User: A proline in a loop sits at the edge of a largely helical site on this target, a bacterial response regulator. I have an 82-residue minibinder to go with it.

Target: MERQAKILVVDDDPDIREAICAILEAHSHQVVTARDGEEGLDKLKEERPDLIILDLLMPRMDGFAVLKELQDPRRSKYGKIPVLILTSVKEDASRRRYELETGLELNVDDYVEKPIDPHTLVQRVEKLLEKRA

Starting binder: SEERKKFIRNLRTILKYYAKHYPPTEETAKYIFKFVLELLKDYGEKISDEEKKEVKEKLKEIVKELFPDYLDLFEELMKEEL

A model of the two together, with the target as the first chain:
Amino acid sequence: MERQAKILVVDDDPDIREAICAILEAHSHQVVTARDGEEGLDKLKEERPDLIILDLLMPRMDGFAVLKELQDPRRSKYGKIPVLILTSVKEDASRRRYELETGLELNVDDYVEKPIDPHTLVQRVEKLLEKRA
Amino acid sequence: SEERKKFIRNLRTILKYYAKHYPPTEETAKYIFKFVLELLKDYGEKISDEEKKEVKEKLKEIVKELFPDYLDLFEELMKEEL
């Protein structure tokens, strides 16, 4: 039972959502999904997941906007949920963009670049789940 | 069992995603086959030998559909892993 967690996956690509869901469910995790940042924030409140996997490039509300909401100290109602970025954007470019747009340092728990390596995804997810307080 | 059916469906989804997004070569097929066989090995520790045989047969059918040129490779790997 120590390995079972509820994981929120936020990505606008249905193939990515399906693949991540299948990989993580095969490792005994419960998965809920969201198609954009707004649905992602709604699901954070409704489902209260143990970890969020977040893409950065999405239509309507992107992952950078979600991160800004999560890092806002005045909005601590989401709690300290581990954030794993899974995206095609290079990490240094994302850090520069986030700092430019918000004035803040990008503060996430892990950063994984697409394409999806299933072993890496599972290893990184389970490592973050072990670190929870 | 419903849990076994869900497990098989998830393996199919993983294989289908890989087949769609990565042109199959011996190397790439071998990689994803080993990944799913590791999952089957771990899952197989939780089920009977009869149930394990059923899952193996279903997985062979899936590989035949999605990776037809690599079925012999998959069967060889299954013998080695299991």

How does the binder sit?

Reply: Every structure and binding outcome here comes from a prediction model, not from measurement. That proline is the target's P115, and the binder's Y22 rests against it. Binder helix 1 lays N10, T13, I14, Y17 and K20 along the target helix around A19 and A22. Helix 2 brings Y31, F35 and L39 to the target's A26, H27 and D117 to H119. Each variant is built on and compared with the incumbent, the best design so far.

User: What does Y31S do, in binder helix 2?

Reply: Predicted affinity is about the same, so the start remains the incumbent. Tyrosine hydrogen-bonds to target D117 and leans on H119, while the short serine only grazes them. Binder F35 gains contact with target V122, which may compensate.

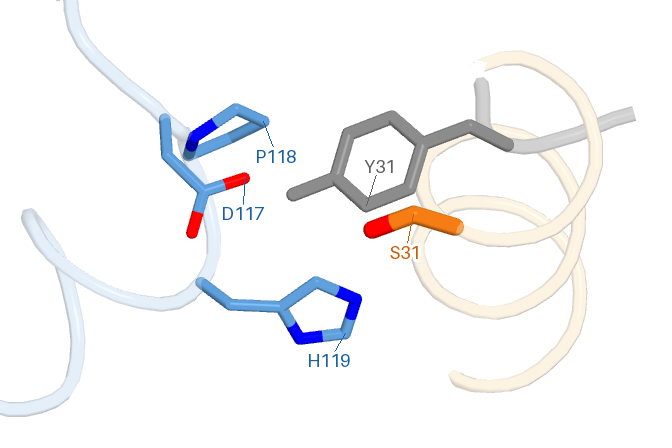
Y31S near target D117, P118 and H119, with the old side chain gray, the new one orange and target residues blue. The close-ups each come from a single predicted structure, whose polar contacts are dashed; some don't hold up in repeat predictions, and the text doesn't count them.

User: And Y17L, in helix 1?

Reply: Predicted affinity falls sharply, and the mutation is dropped. Tyrosine lies against target D15, I16 and A19; with leucine, the binder cannot be placed reliably. A hydrophobic side chain alone seems insufficient, perhaps because leucine lacks the ring's reach and the hydroxyl.

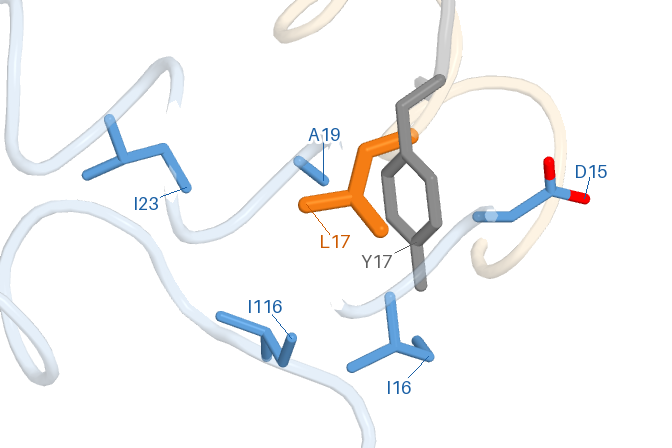
Y17L with target D15, I16, A19, I23 and I116.

User: What about N10A+E38Q, in helices 1 and 2?

Reply: The pair lowers predicted affinity and is set aside. Alanine keeps the contact with target A22 but cannot make asparagine's hydrogen bond to E25. Q38 loses a faint contact with target H119. The missing hydrogen bond is a plausible cause, though it is not isolated.

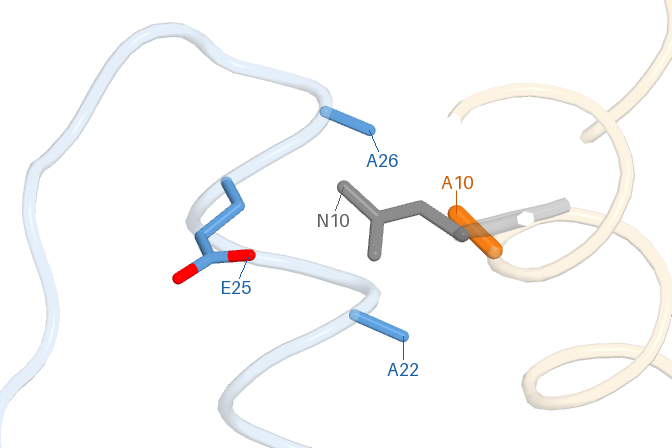
N10A with target A22, E25 and A26.

User: K6G+I32V, in the same helices?

Reply: Predicted affinity is lower, so the start stays. Binder K6 brushes target E25 and I32 brushes P118, and neither smaller replacement holds on. Glycine also tends to destabilize helices, which could add to the cost.

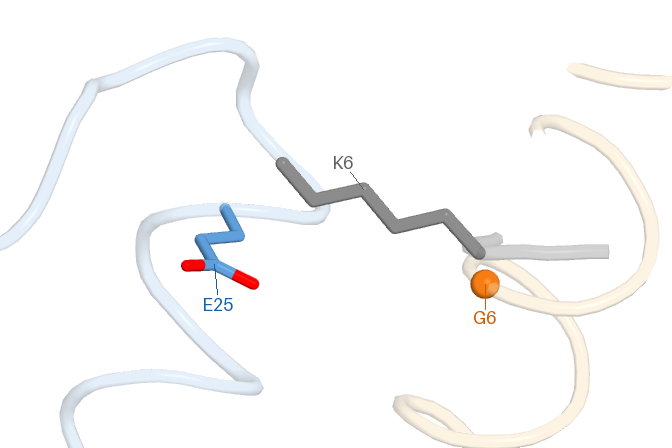
K6G beside target E25.

User: How does N10K+E76K fare?

Reply: It has lower predicted affinity and is not kept. K10 still meets target A22 but loses the hydrogen bond to E25, despite its complementary charge. Position 76, in helix 4, stays off the interface. New contacts from binder Y18 to the target's I116 backbone and from F35 to I23 apparently fail to compensate.

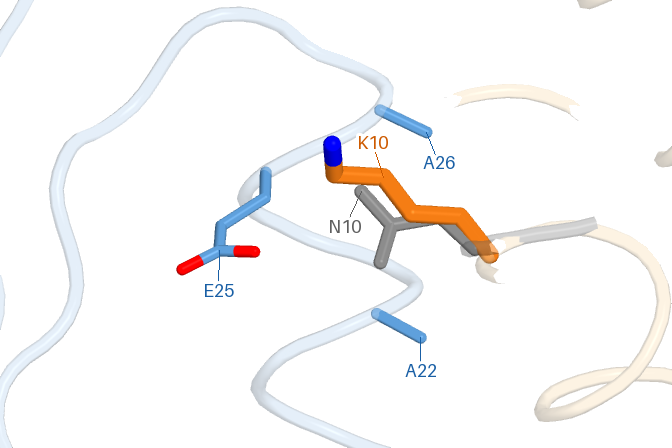
N10K with target A22, E25 and A26.

User: Take T13K+K20Q+I32M+E38R, across helices 1 and 2.

Reply: Predicted affinity goes down, leaving the incumbent in place. K13 retains target A22 but loses threonine's contact with E18, and neutral Q20 gives up the salt bridge to D15. M32 and R38 lose light contacts with target P118 and H119. Binder Y31 gains packing against D117, but the individual effects cannot be separated.

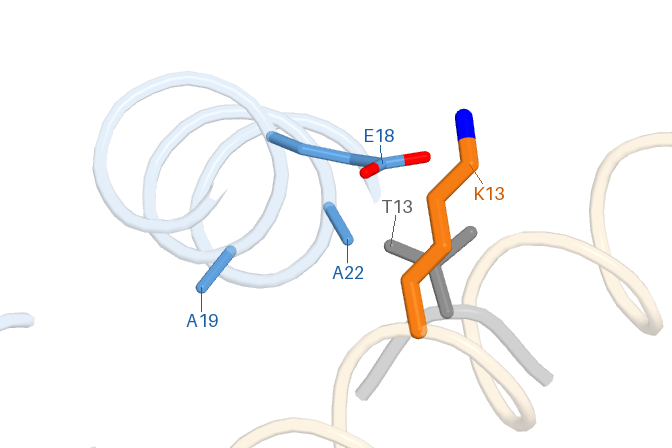
T13K with target E18, A19 and A22.

User: R9F, in helix 1?

Reply: Predicted affinity is essentially unchanged, and the start is retained. Neither side chain engages the target steadily, which probably explains the tolerance. Binder Y31 picks up target P118 without evident benefit.

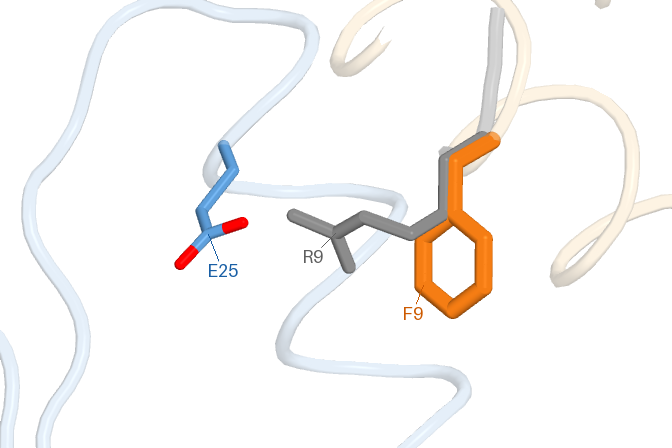
R9F near target E25.

User: E38S, in helix 2?

Reply: Predicted affinity is higher, and this variant becomes the incumbent. Glutamate only skims target H119 and serine makes no lasting contact, so the contacts do not explain the gain. Removing negative charge near an acidic target might help, but the earlier variants with Q38 or R38 lost ground, albeit with other mutations present.

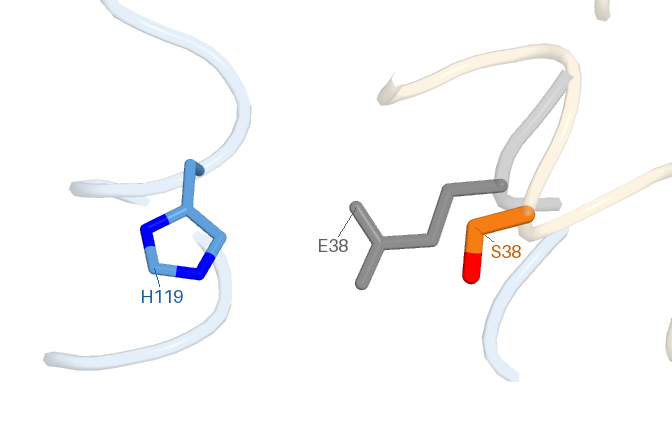
E38S near target H119.

User: What comes of K6R+H21N, both in helix 1?

Reply: They raise predicted affinity and join E38S in the incumbent. K6 by now forms a salt bridge with target E25, which arginine preserves, and asparagine takes over histidine's contact with P115. Arginine's broad guanidinium group may pair better with the carboxylate, but either mutation could be responsible.

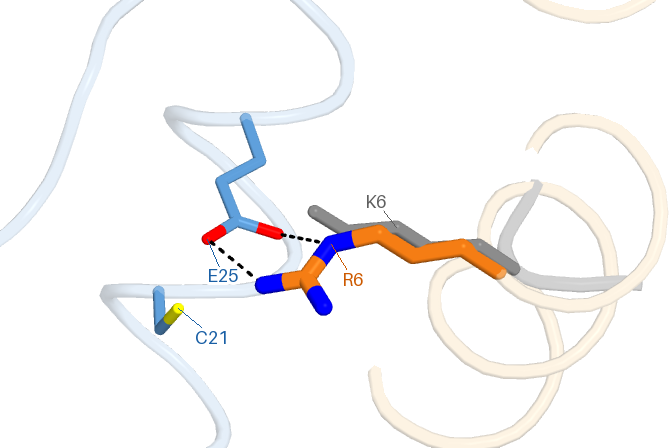
K6R with target C21 and E25.

User: R6L+Y17D, in that same helix?

Reply: Predicted affinity is far lower, and both are discarded. In the incumbent, R6 pairs with target E25, while Y17 nestles against I16, A19 and I116 and hydrogen-bonds to the I116 backbone. The variant has no reliable placement. Leucine cannot form a salt bridge, and aspartate would bring charge into a nonpolar patch, so both are suspect.

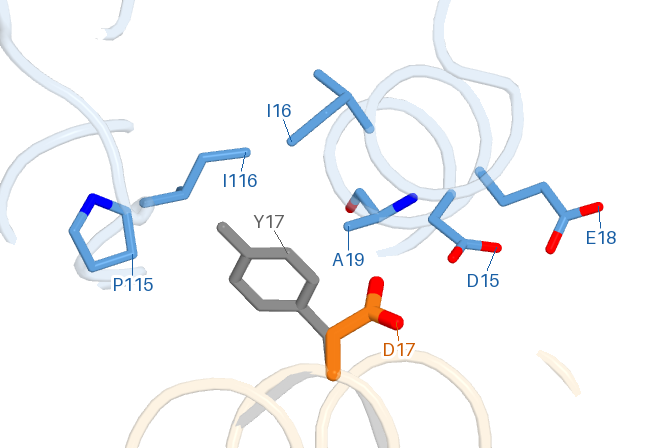
Y17D, laid onto the earlier design's pose, with target D15, I16, E18, A19, P115 and I116.

User: And N10K+Y31H?

Reply: There is a large drop in predicted affinity, so the incumbent holds. K10 keeps target A22 and replaces the hydrogen bond to E25 with a salt bridge. H31 loses tyrosine's hydrogen bond to target D117 and hardly reaches it or H119. Serine also lost that bond at little cost, so these contacts leave the size of the drop unexplained.

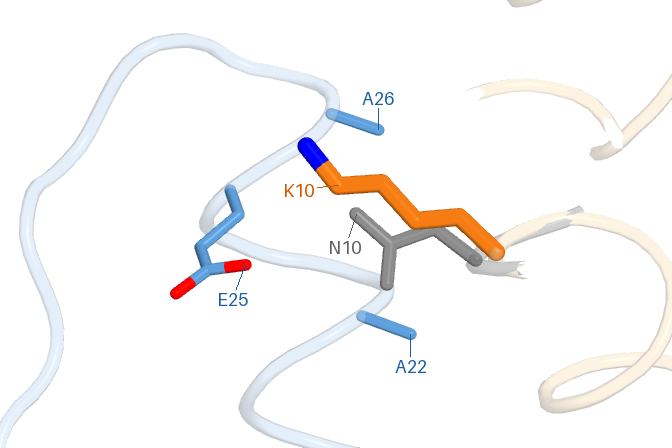
N10K with target A22, E25 and A26.

User: What about I14L in helix 1 with a loop mutation, as I14L+Y22W?

Reply: Predicted affinity is much lower, and neither is adopted. L14 keeps target I23 but loses A22. Binder Y22 contacts target P115 and I116 and hydrogen-bonds to their backbone; tryptophan lies against P115 and D117 without those bonds. Binder T13 loses A22 and N21 loses P115, while Y18 gains I116 and F35 gains I23. The altered shapes may unsettle helix 1.

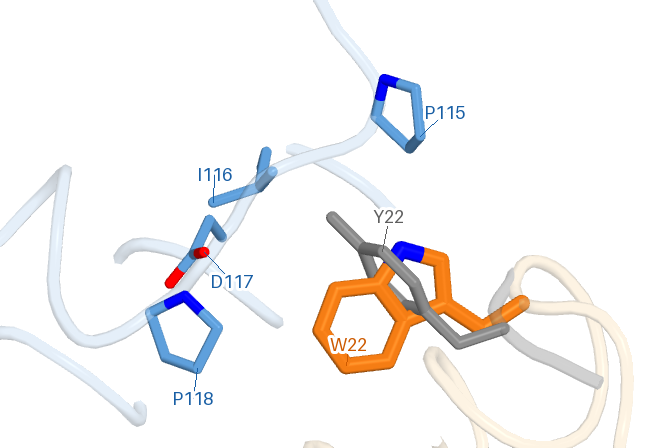
Y22W with target P115, I116, D117 and P118.

User: E2R+N10K+K16R+Y22F, in helix 1 and that loop?

Reply: This set lowers predicted affinity greatly and is rejected. Binder positions 2 and 16 stay clear of the target, and K10 forms a salt bridge with E25. F22 covers target P115, I116 and D117 but has no hydroxyl for the backbone bonds. Binder Y17 loses I116 and L39 loses H27, although Y31 gains a bond to the H119 backbone. No single culprit emerges.

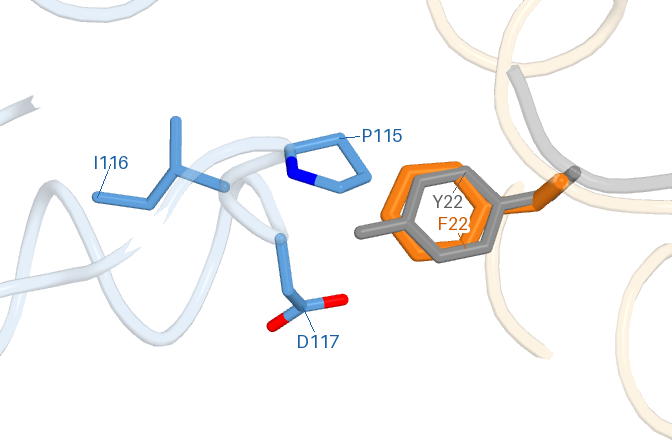
Y22F with target P115, I116 and D117.

User: How about N10K+P24Q+Y31H+L39A?

Reply: Predicted affinity is about level, and the incumbent stays. K10 pairs with target E25, and H31 now hydrogen-bonds to D117 and, through backbone, to H119. Q24, in a loop, makes no steady contact. A39 gives up most of leucine's hold on target A26 and H27, while binder I32 gains P118 and F35 gains V122. Since N10K+Y31H alone fares far worse, the added mutations seem to offset it, perhaps by letting helix 2 settle differently.

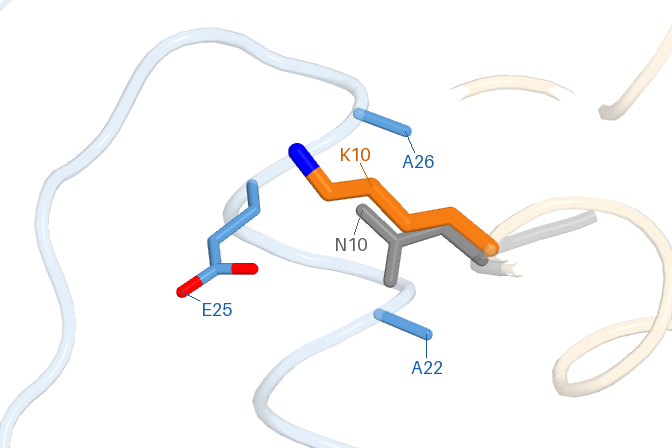
N10K with target A22, E25 and A26.

User: I14M+Y17F, both in helix 1?

Reply: Predicted affinity drops steeply, so neither carries forward. M14 keeps target A22 and I23, and F17 keeps I16, A19 and I116 but cannot hydrogen-bond to the I116 backbone. Binder N21 and Y22 also lose part of their grip on that target loop. The hydroxyl may anchor the region, though methionine could share the blame.

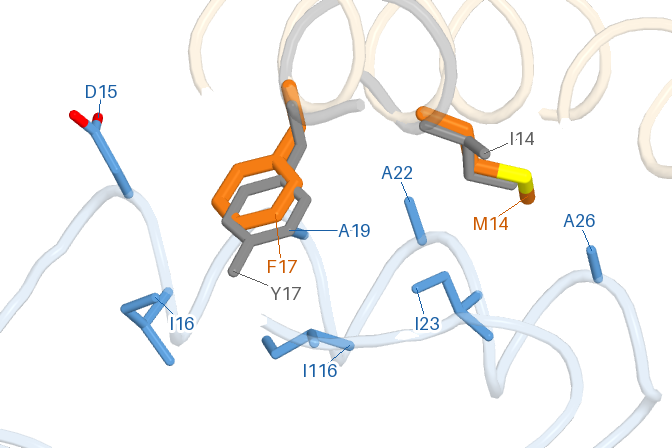
Y17F and I14M with target D15, I16, A19, A22, I23, A26 and I116.

User: And Y22F+Y31S+L39I+F67Y?

Reply: Predicted affinity rises, making this the incumbent. F22 trades its backbone hydrogen bonds for nonpolar contact spanning target P115, I116 and D117. S31 lets go of D117, I39 keeps A26 and H27, and Y67, in a loop, stays off the interface. Binder F35 gains target V122, as with Y31S alone. Better packing may outweigh the lost bonds, but no mutation can take sole credit.

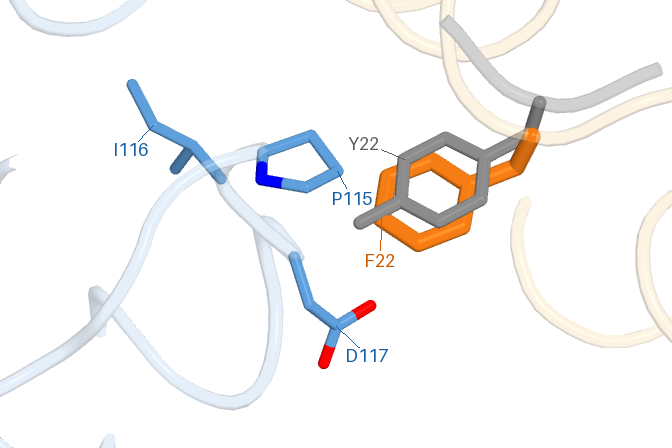
Y22F with target P115, I116 and D117.

User: Which design is best overall?

Reply: That one, carrying K6R+H21N+Y22F+Y31S+E38S+L39I+F67Y. Its predicted affinity is far higher than the start's, and its interface is modelled with confidence.

Final binder: SEERKRFIRNLRTILKYYAKNFPPTEETAKSIFKFVLSILKDYGEKISDEEKKEVKEKLKEIVKELYPDYLDLFEELMKEEL

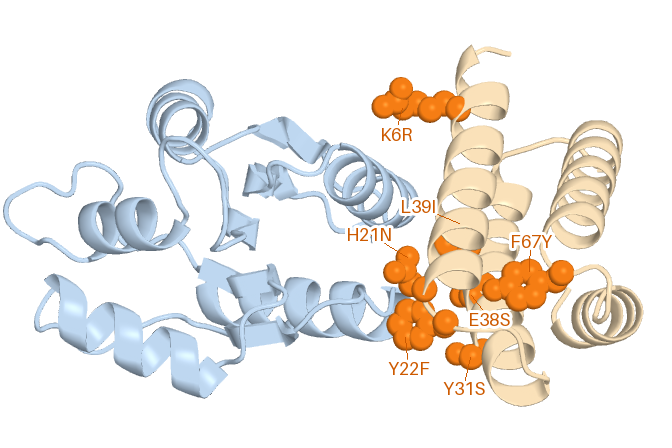
The final complex, with the target pale blue, the binder pale orange and side chains that differ from the start as orange spheres.

User: What does this target want from a binder?

Reply: The predictions most clearly favor tyrosine at binder position 17, its ring against target A19 and I116 and its hydroxyl available to the I116 backbone. Along helix 1, they favor R6 and N10 as polar partners for target E25, with compact T13 and I14 around A22.

The target's P115 to P118 loop is met by binder Y18, N21, I32 and a ring at 22, where tyrosine or phenylalanine can serve. Aromatic F35 spans target H27, P118, H119 and V122, with a branched hydrophobic residue at 39 beside A26 and H27. Serine is favored over glutamate at 38 and tolerated at 31.

Avoid replacing Y17. On weaker evidence from combined mutations, be wary of changing N10 or I14, removing the positive charge at 6, or putting tryptophan at 22.